Client: The site on my target, a plant autophagy-related protein from Pentapetalae, mixes greasy side chains with charged ones. How does a nanobody cover the first kind without stranding the second away from water?

The target sequence is: MQVIVEKAERSDIPDIDKKKYLVPADLTVGQFVYVVRKRIKLSAEKAIFVFVKNTLPPTAALMSAIYEENKDEDGFLYMTYSGENTFGSPSLQA

The starting nanobody is: QVQLVESGGGLVQAGDSLRLSCAASGRTSSIYGMAWFRQAPGKEREFVAAISWSSGSTYYADSVRGRFTISKDNAKNTVNLRMNSLKSEDTAIYYCAATDEDFSGGASFEDLYDYWGQGTQVTVSS

Here is the predicted structure of the unmutated complex.
Amino acid sequence: MQVIVEKAERSDIPDIDKKKYLVPADLTVGQFVYVVRKRIKLSAEKAIFVFVKNTLPPTAALMSAIYEENKDEDGFLYMTYSGENTFGSPSLQA
Amino acid sequence: QVQLVESGGGLVQAGDSLRLSCAASGRTSSIYGMAWFRQAPGKEREFVAAISWSSGSTYYADSVRGRFTISKDNAKNTVNLRMNSLKSEDTAIYYCAATDEDFSGGASFEDLYDYWGQGTQVTVSS
């Protein structure tokens, strides 16, 4: 599955150095958030939120399920990361 | 803070067996999973096998399932890859990798791995 991760507009969170990922079917959302967090070198006390179509997916969900439900016509799943949760708290993301 | 050193590579003939070892040193108590990846000339690095340190669960790429066996030795902080029925397609540099993240799946995802060895060459001649 191909996934593109982009920073939300006007977020002060660091830029990511790799935006395009080939993700295995059995990776969870939580594992993927861990990878995104690590690539932006976010300090442990700071929050990150990773959205699909402006919604926070559950961390226990499989990336394959998110992909099938939300992939674009071009075959990519687009995700956005931010240091801010515009709806408050699904606190289950890291 | 974790260093990984691979050993056991070499030149063998098709059909032979070979055993790779990866020794971990440093802050090894933080390691939750270890894996082998390989990279053939002109190709992208690909997943071979992984083992969870806590559960002992193993994961294999389809291309090696049934031929390769990954195992761990907690007393020596080592992970081994026994490679049987080697084919010319197995020719590659084999890299050991380790991660602080416990596996629940996703073991083939290269970006999960925090620490990497320098690689050991395996060459399989026909």

Consultant: It has to fit a helix carrying Gln31, Phe32, Tyr34, Val35, Lys38 and Arg39, a strand carrying Tyr21 and Val23, and loop residues including Lys18, Pro24, Asp26 and Leu27. All structures and outcomes here are computer predictions, with no lab measurement behind them.

Numbering runs sequentially along each chain, without an antibody scheme. Positions 99 to 114 lie in the binder's CDR3 loop, and lower numbers are the target's unless assigned to the binder. Each mutant is made from and compared with the running best, initially your starting nanobody.

Client: Do valines in place of Gly105 and Phe109 improve predicted binding, or are they a liability?

Consultant: They're a large liability in the model, which finds no reliable pose. In the starting design, Gly105 hydrogen-bonds to Gln31 through its backbone, while Phe109 nestles against Tyr21, Val23, Pro24, Leu27, Phe32 and Val35. Valine may be too small for that hydrophobic pocket, or too stiff to replace glycine; the pair leaves both possibilities open.

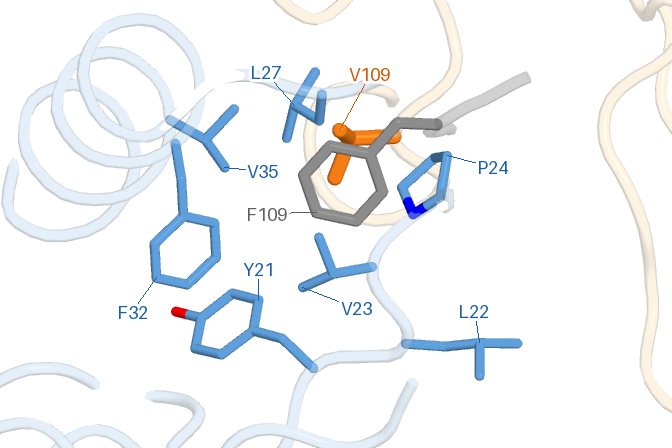
Valine (orange) in place of Phe109 (gray), with target residues in blue, including Tyr21, Leu27 and Phe32. Each close-up shows one of several predicted models, with close polar atoms joined by dashes; only those that persist from model to model count as bonds in the text.

Client: In which direction does glycine in place of Asp111 push binding?

Consultant: Nowhere; predicted binding stays about level, and the running best stands. Asp111 forms salt bridges with Lys18 and Arg39 and rests against Tyr21 and Val35, whereas glycine makes only a backbone hydrogen bond to Arg39. The pose shifts, losing hydrogen bonds to Gln31 and Asp26, but Asp100 now pairs with Lys38 and the binder's Glu44 meets Leu22. These new contacts may offset the losses.

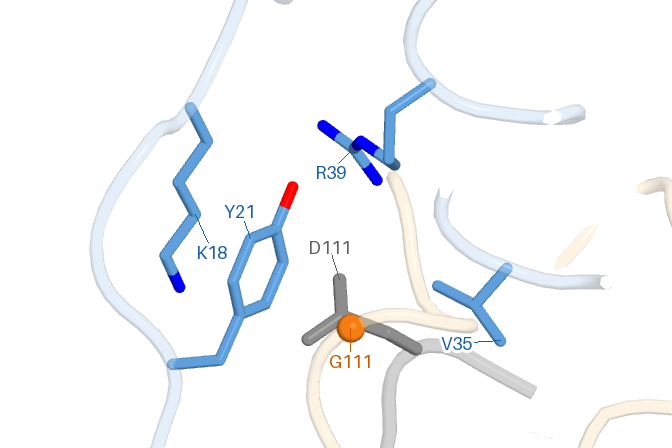
Glycine in place of Asp111, with the target's Lys18, Tyr21, Val35 and Arg39.

Client: Do isoleucine in place of Thr99 and proline in place of Asp100 strengthen the binder's hold?

Consultant: No, predicted binding gets far weaker, without a dependable pose. Both original residues only graze Tyr34, so lost contacts explain little. Proline restricts the backbone and might distort the start of CDR3, though isoleucine could also contribute.

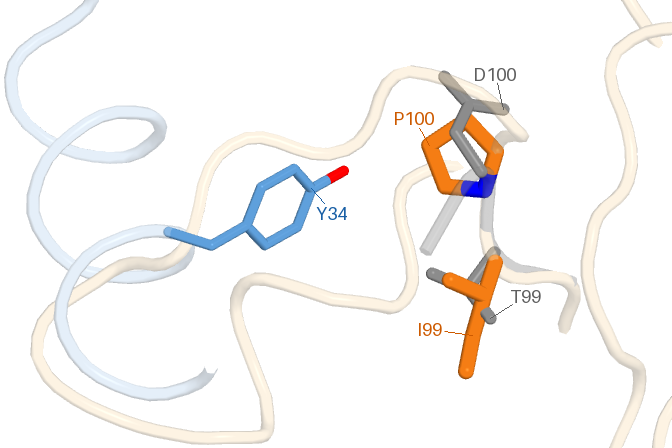
Isoleucine in place of Thr99 and proline in place of Asp100, laid onto the earlier pose beside the target's Tyr34.

Client: Determine whether binding rises with tyrosine in place of Asp114.

Consultant: No, it falls in the prediction, and the pose becomes uncertain. Asp114 hydrogen-bonds to Tyr34 and lies against Lys38, forming a salt bridge. Tyrosine is bulkier and uncharged, so losing that charge pairing is a likely cause.

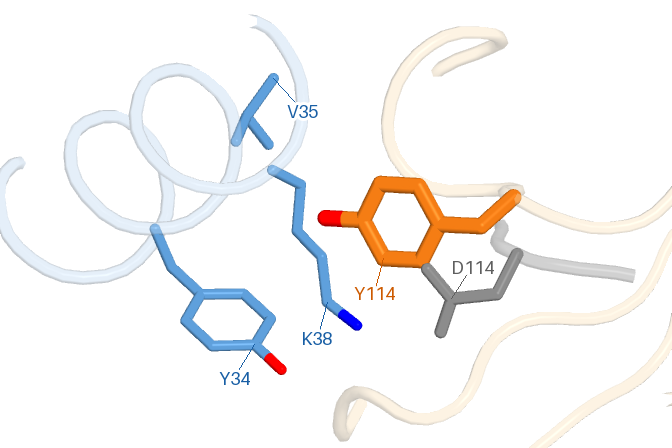
Tyrosine in place of Asp114, with the target's Tyr34, Val35 and Lys38.

Client: Would a mutant with lysine in place of Ser104 and aspartate in place of Gly105 lose grip?

Consultant: Yes, its grip is expected to loosen, and no trustworthy pose emerges. Ser104 merely brushes Gln31, to which the Gly105 backbone bonds. Aspartate might hinder the loop's turn or repel nearby Asp26, but its effect can't be separated from the lysine's.

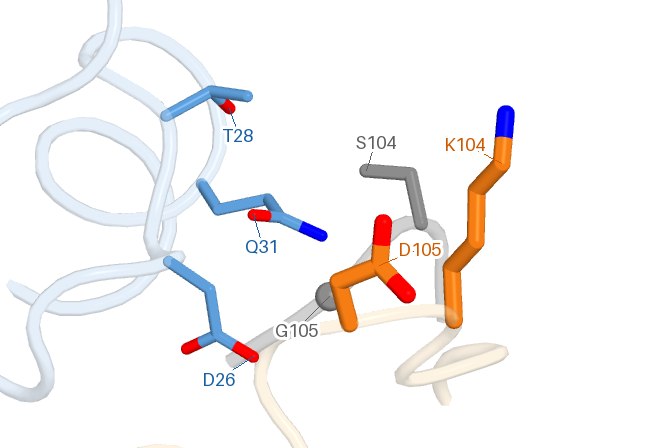
Lysine in place of Ser104 and aspartate in place of Gly105, with the target's Asp26, Thr28 and Gln31.

Client: Do valine in place of the binder's Met34 and leucine in place of Phe109 help or hurt?

Consultant: They hurt predicted binding badly, leaving the pose unresolved. Met34, in CDR1, has no lasting target contact, though it may support the fold. Leucine keeps position 109 hydrophobic but lacks the broad, flat ring, so it may fill the pocket poorly. Either edit could be responsible.

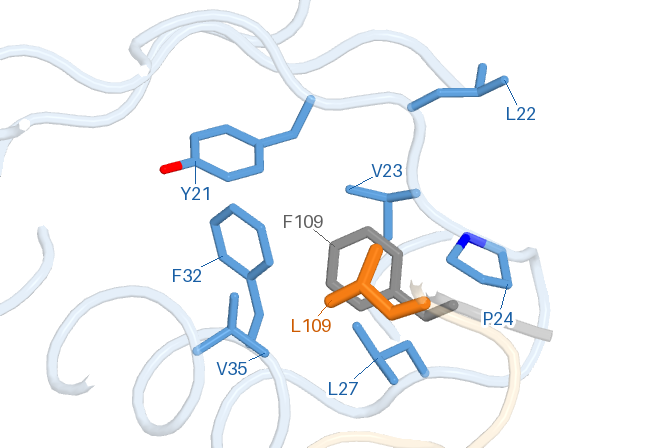
Leucine in place of Phe109, with target residues including Tyr21, Val23, Phe32 and Val35.

Client: Which way does leucine in place of Asp100 move binding?

Consultant: Upward, by prediction, and this mutant becomes the running best. Leucine only skims Tyr34, just as aspartate does, but the Tyr113 backbone gains a hydrogen bond to Lys38. The benefit may be indirect, with leucine helping to settle the loop.

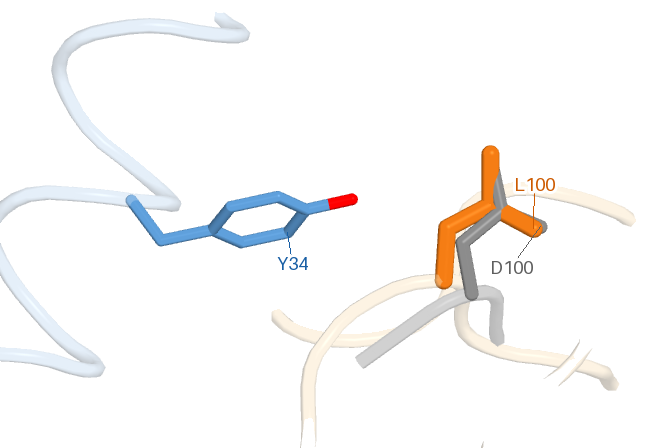
Leucine in place of Asp100, beside the target's Tyr34.

Client: Do valine in place of Leu100 and serine in place of Tyr113 strengthen the hold?

Consultant: No, computed binding gets much weaker, with no reliable placement. Leu100 hardly meets Tyr34, and Tyr113 bonds to Lys38 through backbone atoms that serine also has. Contacts therefore don't explain the drop; perhaps one or both larger side chains brace CDR3.

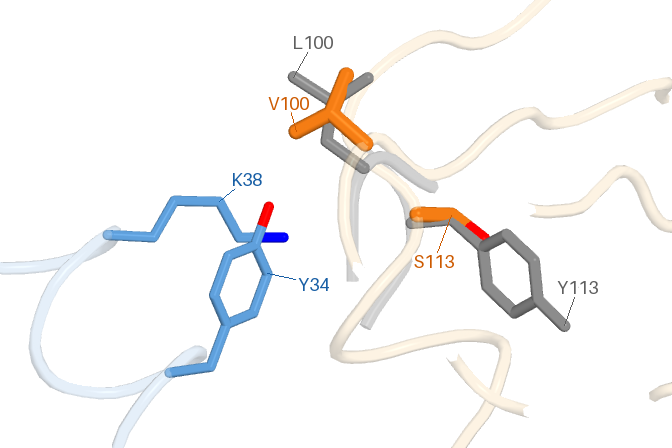
Valine in place of Leu100 and serine in place of Tyr113, laid onto the earlier pose with the target's Tyr34 and Lys38.

Client: Does binding rise with valine in place of Thr99 and leucine in place of Gly105?

Consultant: No, it falls steeply in the model. Valine gives up a faint contact with Tyr34. Leu105 only brushes Asp26 and Gln31, losing glycine's hydrogen bond to Gln31. Gly106 also loses its bonds to Asp26, and Asp111 its backbone bond to Lys38, although Glu101 gains one to Tyr34. That suggests a side chain at 105 disturbs the turn, but both edits are present.

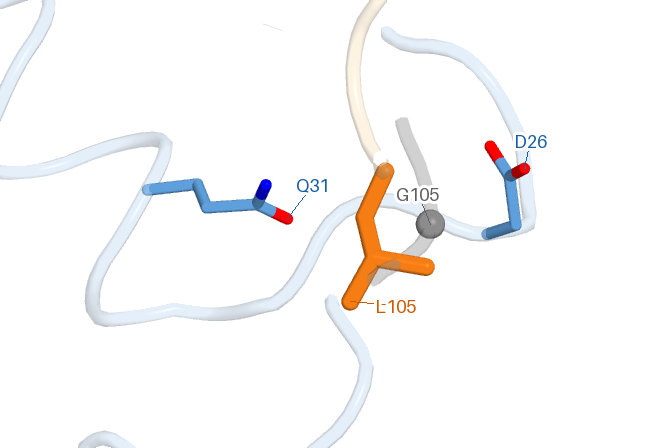
Leucine in place of Gly105, with the target's Asp26 and Gln31.

Client: With valine in place of Thr99 and glutamate in place of Asp102, would the binder lose grip?

Consultant: No, its predicted grip tightens, and both edits join the running best. The old residues lightly touch Tyr34 and Gln31, respectively; neither new one keeps a steady contact, and Tyr113 loses its bond to Lys38. The contacts don't account for this gain. Valine is evidently tolerable here, which points toward Leu105 as the previous mutant's problem.

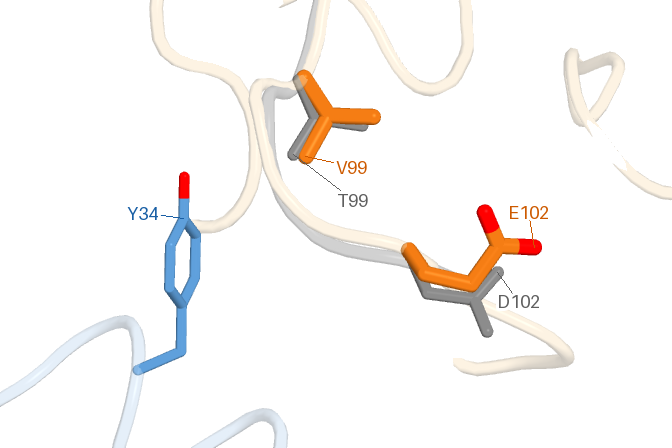
Valine in place of Thr99 and glutamate in place of Asp102, with the target's Tyr34.

Client: Are tyrosine in place of Ser108 and methionine in place of Tyr113 an improvement or a liability?

Consultant: A severe predicted liability, with no convincing pose. Ser108 just grazes Pro24, and Tyr113 now just grazes Lys38. A ring at 108 might crowd the approach to the pocket, or removing the ring at 113 might unsettle the loop.

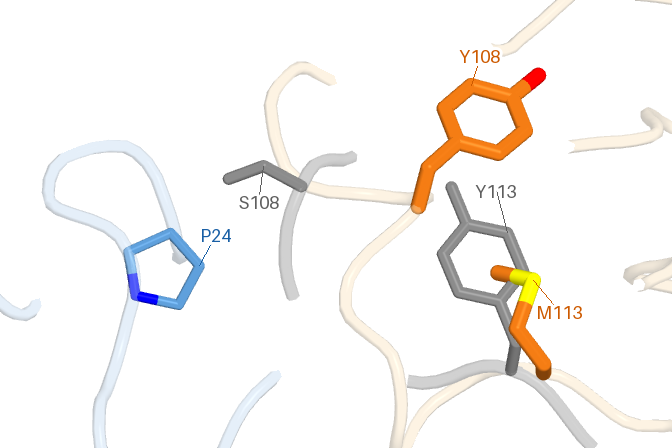
Tyrosine in place of Ser108 and methionine in place of Tyr113, with the target's Pro24.

Client: Where do phenylalanine in place of Glu101 and leucine in place of Asp114 push binding?

Consultant: Sharply downward in the prediction. Phenylalanine lies against Tyr34, as glutamate does. Leucine still touches Lys38 but forfeits the salt bridge and the hydrogen bond to Tyr34, while a backbone bond to Lys38 passes from Leu112 to Tyr113. Given the earlier result with tyrosine at 114, the missing carboxylate is the likelier cause.

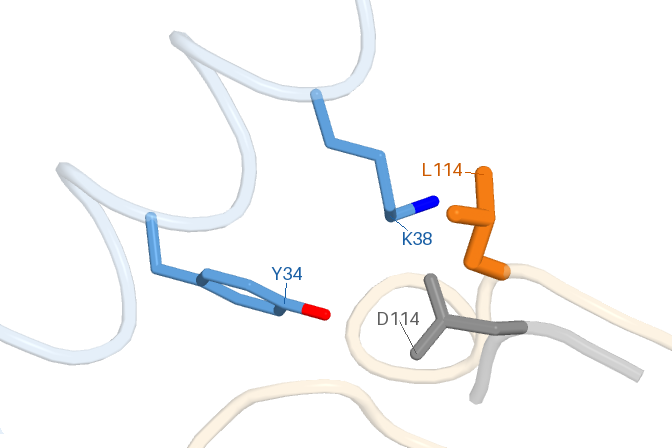
Leucine in place of Asp114, with the target's Tyr34 and Lys38.

Client: Do lysine in place of the binder's Tyr32 and isoleucine in place of Glu101 strengthen the hold?

Consultant: Yes, they strengthen modelled binding, and both are carried forward. Neither residue at that CDR1 position holds a contact with the target. Isoleucine keeps glutamate's contact with Tyr34 and adds Gln31. An uncharged side chain plausibly suits this face of the helix, though the lysine may contribute indirectly.

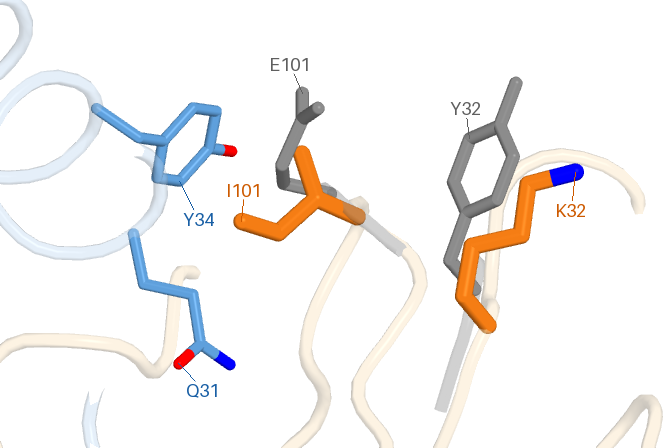
Lysine in place of the binder's Tyr32 and isoleucine in place of Glu101, with the target's Gln31 and Tyr34.

Client: Tell me whether binding rises with tyrosine in place of Ile101 and phenylalanine in place of Leu112.

Consultant: Yes, it is predicted to rise, giving a new running best. Tyr101 keeps Gln31 and Tyr34, and also reaches Gly30, hydrogen-bonding to its backbone. Leu112 at this stage rests on Gln31; phenylalanine spreads across Gln31, Tyr34 and Val35, retaining the backbone bond to Lys38. Tyr113 regains its own bond to Lys38, while Asp111 leaves Val35. The rings seem to cover the helix more fully, but neither can take sole credit.

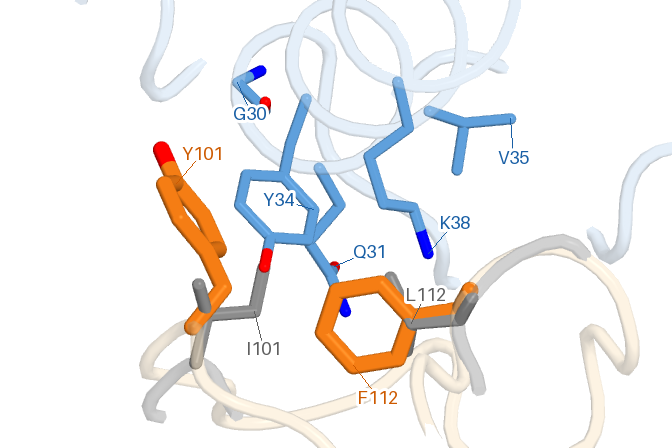
Tyrosine in place of Ile101 and phenylalanine in place of Leu112, with the target's Gly30, Gln31, Tyr34, Val35 and Lys38.

Client: Would tryptophan in place of Phe103 and leucine in place of Ser108 cost the binder its grip?

Consultant: Yes, the expected grip loosens greatly, and the pose is in doubt. Phe103 and Ser108 make only glancing contacts, with Gln31 and Pro24 respectively. Both edits add bulk, which the loop may be unable to accommodate.

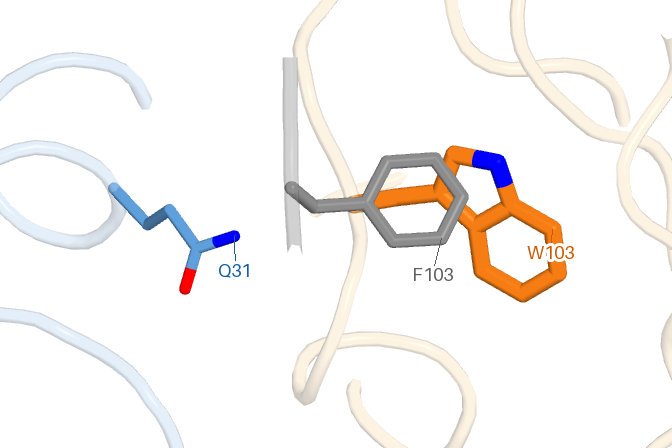
Tryptophan in place of Phe103, beside the target's Gln31.

Client: Do threonine in place of Phe112 and glutamine in place of Tyr113 improve binding or impair it?

Consultant: They impair it heavily in the model, leaving no dependable pose. Both original backbones bond to Lys38. Small, polar threonine probably can't replace the ring over Gln31, Tyr34 and Val35, and glutamine may remove support that Tyr113 gives the loop.

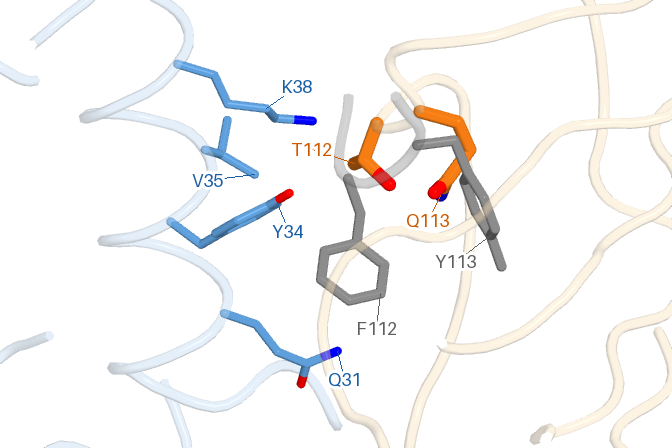
Threonine in place of Phe112 and glutamine in place of Tyr113, laid onto the earlier pose with the target's Gln31, Tyr34, Val35 and Lys38.

Client: In which direction does isoleucine in place of Phe109 push binding?

Consultant: Far downward, by prediction, with no credible pose. This edit comes alone, so the loss belongs to position 109. Together with the valine and leucine mutants, it suggests that being hydrophobic isn't enough: the pocket seems to need the ring's size and shape.

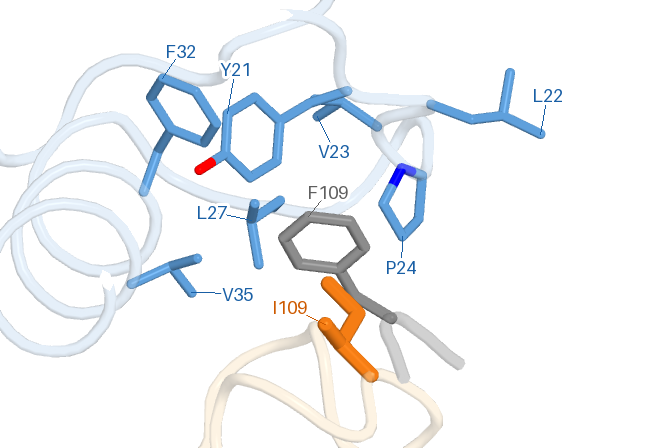
Isoleucine in place of Phe109, with target residues including Tyr21, Pro24, Leu27 and Phe32.

Client: Which design comes out best overall?

Consultant: The one whose binder chain carries Lys32, Val99, Leu100, Tyr101, Glu102 and Phe112. It is predicted to bind far better than the start, with a confidently modelled interface.

Its sequence is: QVQLVESGGGLVQAGDSLRLSCAASGRTSSIKGMAWFRQAPGKEREFVAAISWSSGSTYYADSVRGRFTISKDNAKNTVNLRMNSLKSEDTAIYYCAAVLYEFSGGASFEDFYDYWGQGTQVTVSS

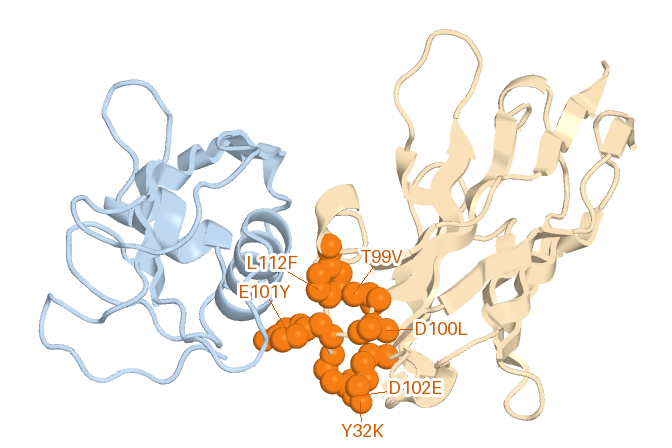
The final complex, with the target pale blue, the binder pale orange and side chains that differ from the start as orange spheres.

Client: So what does this target want from a binder?

Consultant: The predictions favor a CDR3 with phenylalanine at 109, filling the pocket between the target's strand and helix. They favor rings at 101 and 112 over the helix around Gln31 and Tyr34, and aspartate at 114 to meet Tyr34 and Lys38. Glycines at 105 and 106 let the backbone bond to Gln31 and Asp26, and leucine beats aspartate at 100. Asp111 pairs with Lys18 but appears replaceable, at the price of a shifted pose.

They argue against aliphatic residues at 109 and against losing the charge at 114. Adding a side chain at 105, enlarging Ser108 and replacing Tyr113 also look best avoided, though that evidence comes only from paired edits.